Researcher: The target is large ribosomal subunit protein uL30 from Methanococcus maripaludis: MAYAVVRVRGSVGVRGDIADTMKMLRLHRVNHCVIIPDTEHYTGMIKKVKDYVTYGEIDKDTLVALILKRGRLPGNKRLSEELVKELTELPVEELAEKVIAGEIKIKDTPIKPVFRLHPPRKGYDRAGVKKGFSIGGALGYRSGKINDLLNKMM

The starting binder is this nanobody, numbered sequentially along its chain: QLQLVESGGGLVQAGGSLRLSCTASGSISMFGWFRQGPGKEREFVAVIVIGSGKTYYVDSVKGRFTISRDNAKNTLYLQMNSLKSEDTAVYYCAADEEDDKDLGDYWGKGTRVTVSS

Predicted complex (target, then binder):
Amino acid sequence: MAYAVVRVRGSVGVRGDIADTMKMLRLHRVNHCVIIPDTEHYTGMIKKVKDYVTYGEIDKDTLVALILKRGRLPGNKRLSEELVKELTELPVEELAEKVIAGEIKIKDTPIKPVFRLHPPRKGYDRAGVKKGFSIGGALGYRSGKINDLLNKMM
Amino acid sequence: QLQLVESGGGLVQAGGSLRLSCTASGSISMFGWFRQGPGKEREFVAVIVIGSGKTYYVDSVKGRFTISRDNAKNTLYLQMNSLKSEDTAVYYCAADEEDDKDLGDYWGKGTRVTVSS
């Protein structure tokens, strides 16, 4: 399976080691999103940055929508179903399945590895971006609820 | 700010060959070639992912065009063989910064390729 990780807090006051980890994840700005495999290495990185991000398991339908609406080639050129098929030799749904399965990494495709999202419609969770999801805030693990958030940010 | 400079365009007969170059002023993660024909939108031609070295092409140029790079010169090449009149376009180099701190897109000015029949 794969995680979608969204940066929800800015750069002010960030410890150097946390900033380095966010840089390695390519999470340079609030509302940027990356898709990463469920490995011990990446799980460790997410834990390091847990107070600045929210994350959960992305499903196929959400990843398809993310690729078509927010996926970009170099020069910020948009993708289409036809172009995805032409470039990767896979329909976008099959590409998404293989990314979730860990068989293909987005960084190894012509698709830019960072998705630049809009702020979510109606804002982040009510308790704000400095509190955990379990207590009504935006931070940390939100399981399948990450898909609801992503759909509000596309 | 990342700068991209293309060269190598010109007039060539159908069936001929031409090599385009694009030099980047800074660190990049991907390079791509795009083109814009008369009255058409800018379209994707080819991309190379710097980290993996993987290359990707639109179907209309597969087997005829080859993208490659010279890391020492930070330069991207597009070798265009078996040129057709429909390849006539302004060719643009595009790149992503390695760090992606800028929200802006990086494009060259373009180099014109004209394929005469």

Modeller: All structures and binding effects discussed here are computed, not measured.

Researcher: Is the binder mutation p.Lys101Pro predicted to be neutral for binding?

Modeller: No, beneficial, and this mutant becomes the running best. Lys101 makes a backbone hydrogen bond to target Arg29, whereas proline rests against target His28. Binder Asp105 also gains a salt bridge to target Lys112. Proline restricts the backbone, which may hold the loop in a shape that suits this surface.

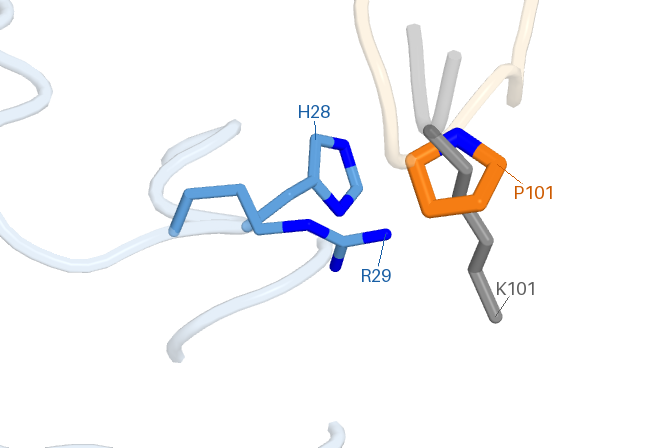
The p.Lys101Pro site, with the old side chain gray, the new one orange, and target His28 and Arg29 blue. Dashes in these pictures mark polar contacts in a single prediction; the text counts only contacts that most of the models share.

Researcher: Tighter or looser predicted binding after p.Asp105Trp?

Modeller: Far looser. Asp105 hydrogen-bonds to the backbone of target Gly75 and Asn76 and pairs with target Lys112. With tryptophan, the binder cannot be placed reliably. The large ring probably does not fit against this stretch of backbone.

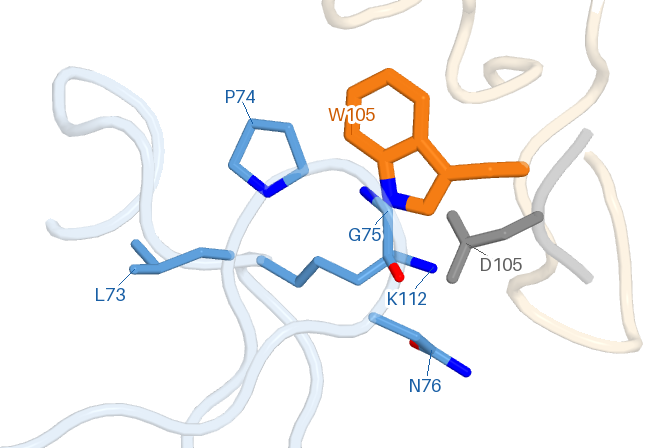
The p.Asp105Trp site with target Gly75, Asn76 and Lys112.

Researcher: What is the expected affinity change for p.Leu103Gln?

Modeller: A slight decrease. Leu103 has no consistent target contact in the running best, while glutamine lies against target Arg116 and makes backbone hydrogen bonds to it and to target Asn76. Those gains don't explain the decline, though binder Phe34 does lose contact with target Pro74.

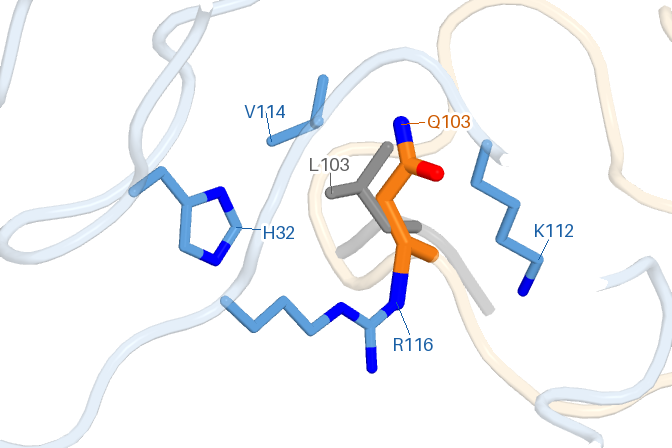
The p.Leu103Gln site with target His32, Val114 and Arg116.

Researcher: What does p.Asp102Gln do to modelled affinity?

Modeller: It reduces it slightly. Both side chains lie against target Arg29, but neutral glutamine gives up the salt bridge to it, along with a backbone hydrogen bond to target Arg116. A negative charge beside that arginine seems useful.

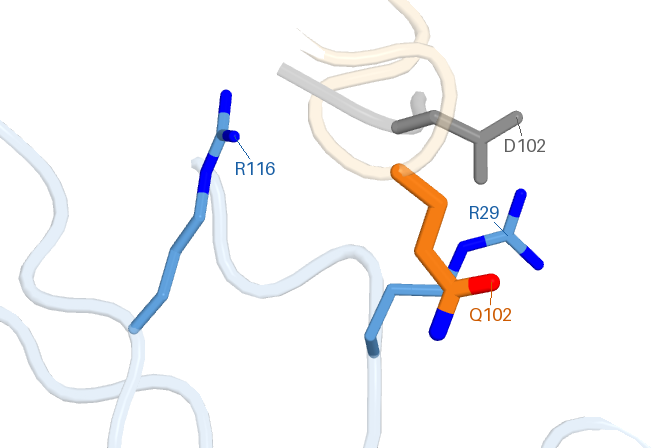
The p.Asp102Gln site with target Arg29 and Arg116.

Researcher: Is the p.Met30Glu mutant expected to keep, gain or lose binding?

Modeller: It is likely to lose some. Methionine sits against target Pro74 and Pro110, and glutamate retains only Pro74. A carboxylate is costly to strip of water, and these nonpolar rings presumably offer it little in return.

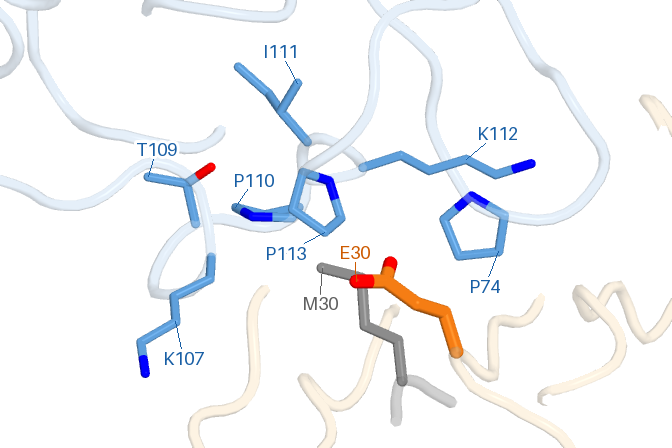
The p.Met30Glu site with target Pro74, Pro110 and Lys112.

Researcher: Is p.Leu103Thr a neutral change in the predictions?

Modeller: No, it is slightly detrimental. Threonine adds a backbone hydrogen bond to target Arg116, where leucine has no lasting contact. Elsewhere, binder Met30 parts from target Pro110 and binder Tyr56 from target Leu87. Both polar replacements fall a little short, suggesting a mild preference for a hydrophobic residue.

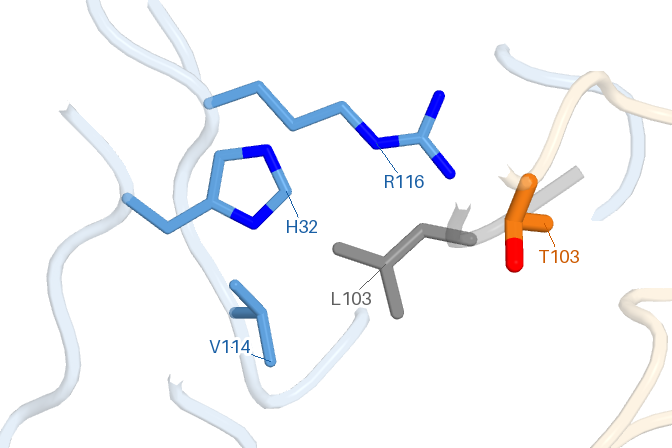
The p.Leu103Thr site with target His32, Val114 and Arg116.

Researcher: Is computed binding tighter or looser after p.Asp96Glu?

Modeller: Neither, really, so the running best keeps Asp96. Glutamate still touches target Lys112 but loses aspartate's salt bridge to it. The longer side chain preserves the charge, and that particular pairing appears dispensable.

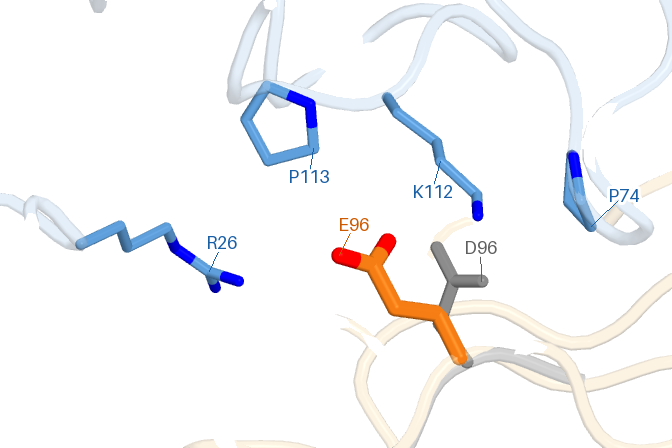
The p.Asp96Glu site with target Arg26, Pro74 and Lys112.

Researcher: What affinity change is expected from p.Tyr56Val?

Modeller: A decrease. Tyrosine spans target Leu87, Thr109 and Pro110 and hydrogen-bonds to the backbone of target Asp108. Valine holds on to Leu87 and Pro110 but loses the rest. Hydrophobicity alone seems insufficient here, with tyrosine's reach and hydroxyl probably contributing.

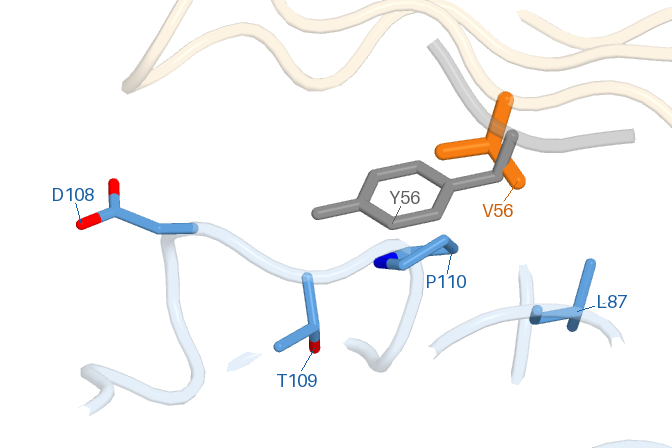
The p.Tyr56Val site with target Leu87, Asp108, Thr109 and Pro110.

Researcher: What does p.Pro101Glu do to predicted affinity?

Modeller: It reduces it. The mutant trades proline's contact with target His28 for packing and a salt bridge with target Arg26. Meanwhile, binder Val47 loses target Pro74 and binder Tyr56 loses target Thr109. The new charge pair apparently cannot replace the loop shape that proline supports.

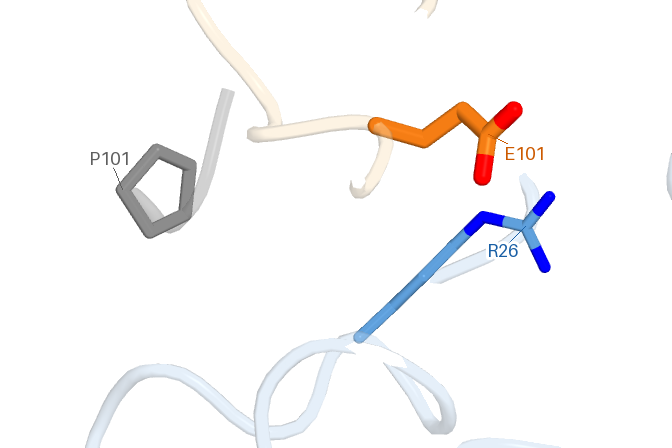
The p.Pro101Glu site with target Arg26, the old binder overlaid on the new pose.

Researcher: Should we expect p.Met30Ala to keep, gain or lose binding?

Modeller: Probably to keep it, and Met30 stays in the running best. Alanine only grazes target Pro74 and no longer reaches target Pro110, although binder Asp96 and Val49 pick up those prolines, respectively. Since a smaller side chain is tolerated, glutamate's problem here is more likely its charge than lost packing.

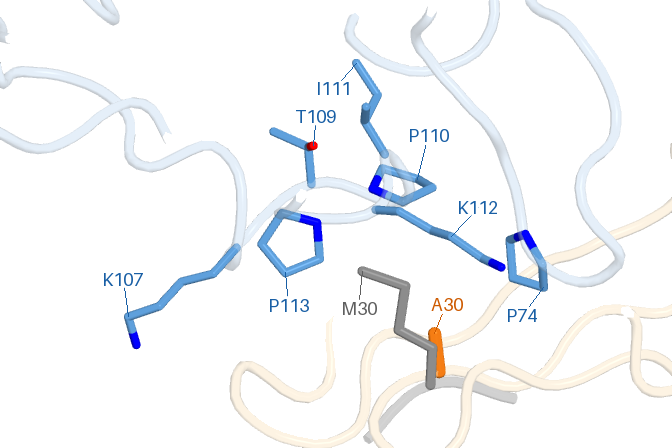
The p.Met30Ala site with target Pro74, Pro110 and Lys112.

Researcher: Is p.Lys54Asn neutral as far as modelled binding goes?

Modeller: No, it is slightly beneficial, and joins Pro101 in the running best. Lysine hardly meets target Asp108, whereas asparagine hydrogen-bonds to its backbone. A short, well-placed amide may serve better than a flexible positive side chain, even beside an acidic residue.

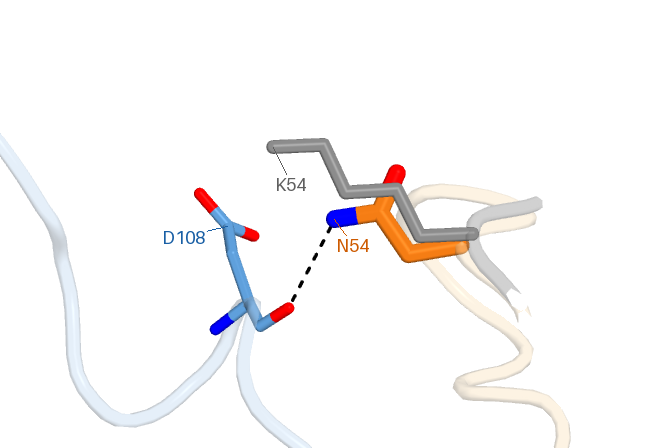
The p.Lys54Asn site with target Asp108.

Researcher: Tighter or looser in the predictions after p.Asp105Ser?

Modeller: Neither, so Asp105 stays. Serine preserves the hydrogen bonds to the backbone of target Gly75 and Asn76, and replaces the salt bridge to target Lys112 with a hydrogen bond. Set beside tryptophan, this suggests that small size and hydrogen bonding matter more than charge.

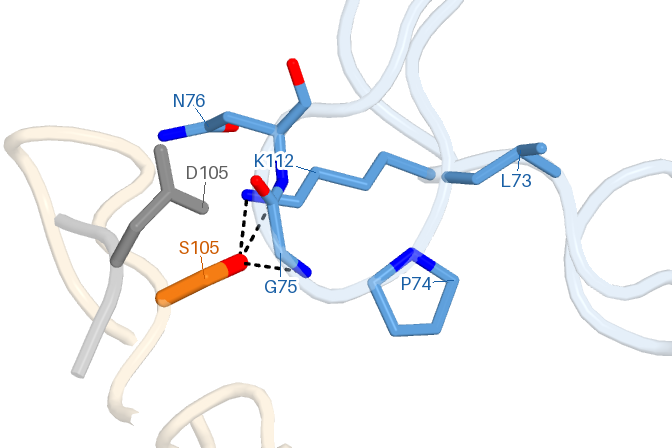
The p.Asp105Ser site with target Gly75, Asn76 and Lys112.

Researcher: What is the expected affinity change for p.Asp100Ala?

Modeller: A decrease. Both residues merely brush target His28, so their own contacts don't explain it. Neighbouring binder Pro101 loses its packing against His28, which may point to an indirect effect on the loop.

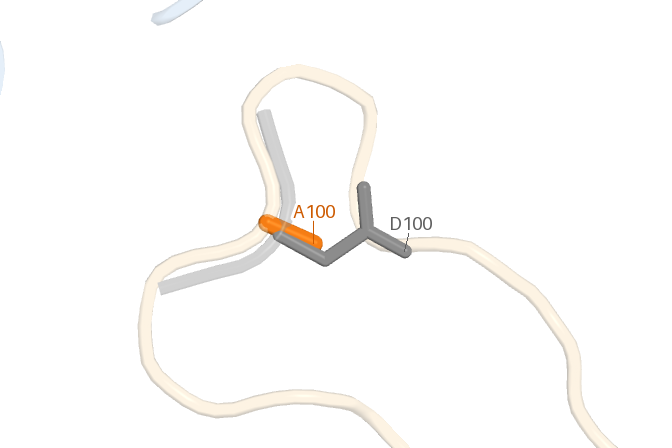
A close-up of p.Asp100Ala in the binder.

Researcher: What does p.Phe31Leu do to computed affinity?

Modeller: It raises it greatly, and this mutant becomes the running best. Phenylalanine has no persistent target contact, and leucine only skims target Pro74, while binder Leu103 gains contact with target His32. That hardly accounts for so large an effect. The smaller side chain might let the binder's own loops settle differently.

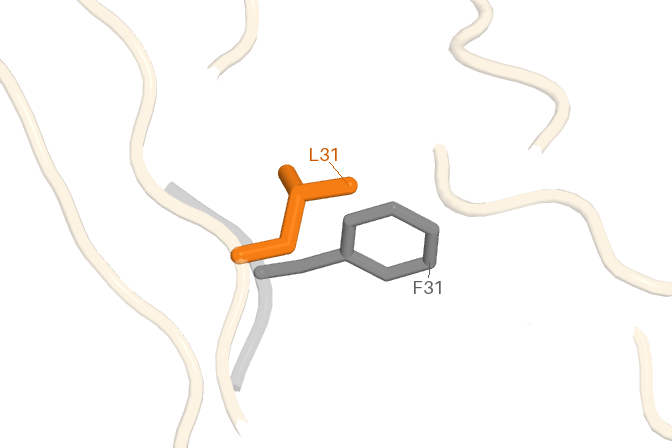
A close-up of p.Phe31Leu in the binder.

Researcher: On this background, is p.Asp102Gln expected to keep, gain or lose binding?

Modeller: It is likely to lose binding, more plainly than before. Aspartate forms a salt bridge with target Arg29, while glutamine now finds no stable partner on the target. New salt bridges from binder Glu98 and Asp99 to target Arg26 and Lys23 apparently don't compensate, strengthening the case for an acid at position 102.

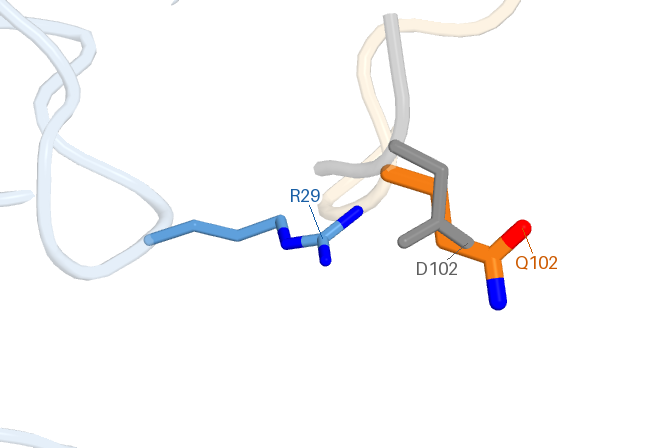
The p.Asp102Gln site with target Arg29.

Researcher: Is p.Val47Trp predicted to be a neutral change?

Modeller: No, it is severely detrimental. Valine nestles against target Pro74 and Pro110, while the tryptophan mutant has no dependable bound arrangement. Both residues are hydrophobic, so crowding is the likely cause.

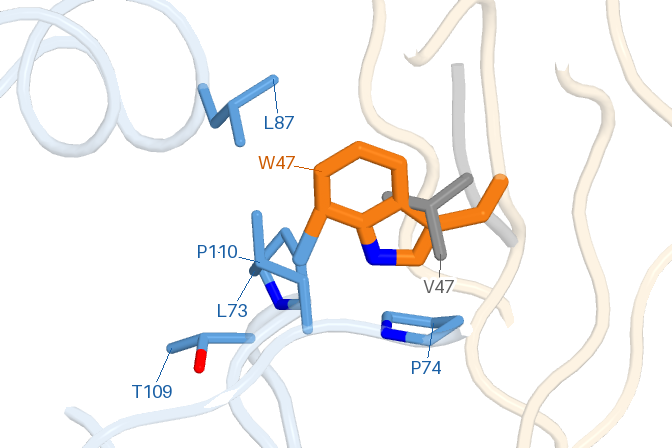
The p.Val47Trp site with target Pro74, Leu87 and Pro110.

Researcher: Tighter or looser modelled binding after p.Asp100Thr?

Modeller: Neither, really, and Asp100 is retained. Like aspartate, threonine makes only glancing contact with target His28. The charge therefore seems unnecessary. A polar side chain may support the loop in a way alanine cannot, although those mutants have different backgrounds.

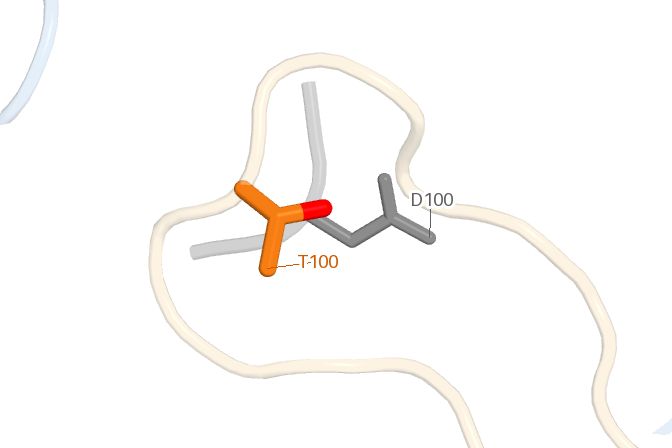
A close-up of p.Asp100Thr in the binder.

Researcher: What change in affinity is expected for p.Glu97Ala?

Modeller: An increase, so the mutation is carried forward. Glutamate has no regular target contact, whereas Ala97 makes a backbone hydrogen bond to target Arg26. That arginine also gains a hydrogen bond from binder Ser29 and a salt bridge from binder Asp96, though binder Asp105 loses its bridge to target Lys112. Trimming the side chain may let Arg26 approach the loop.

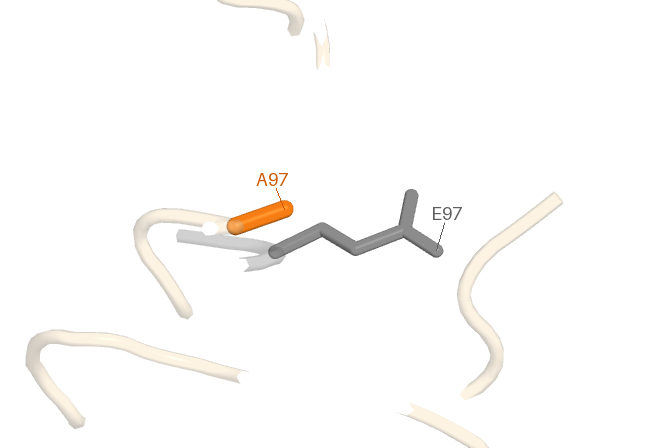
A close-up of p.Glu97Ala in the binder.

Researcher: Which design comes out best overall?

Modeller: The p.Phe31Leu/p.Lys54Asn/p.Glu97Ala/p.Lys101Pro mutant, which has a confidently modelled interface and is predicted to bind far better than the starting nanobody. Its sequence is: QLQLVESGGGLVQAGGSLRLSCTASGSISMLGWFRQGPGKEREFVAVIVIGSGNTYYVDSVKGRFTISRDNAKNTLYLQMNSLKSEDTAVYYCAADAEDDPDLGDYWGKGTRVTVSS

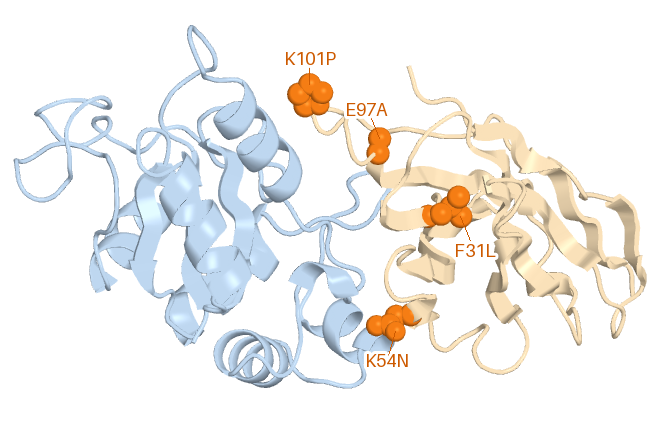
The final complex, with the target pale blue, the binder pale orange, and side chains that differ from the start as orange spheres.

Researcher: What does this target want from a binder?

Modeller: The predictions favor a close hydrophobic fit over target Leu73, Pro74, Leu87 and Pro110, supplied by binder Met30, Phe34, Phe44, Val47 and Tyr56, though those phenylalanines are untested by mutation. Compact valine suits position 47, and tyrosine suits 56, where it joins binder Asn54 in hydrogen-bonding to the backbone of target Asp108. Position 30 accepts methionine or alanine.

Facing target Arg26, His28, Arg29 and Arg116, they favor a binder loop with alanine at 97, aspartate or threonine at 100, proline at 101, aspartate at 102 and, mildly, leucine at 103. Binder position 105 suits a small hydrogen-bonding residue, and leucine is much preferred to phenylalanine at 31 despite little direct contact.

The predictions argue most strongly against tryptophan's bulk at binder positions 47 and 105. They also disfavor glutamate at 30 or 101, valine at 56, alanine at 100 and glutamine in place of the acid at 102. Even against a surface rich in arginine, a negative charge appears to help only where it is well placed.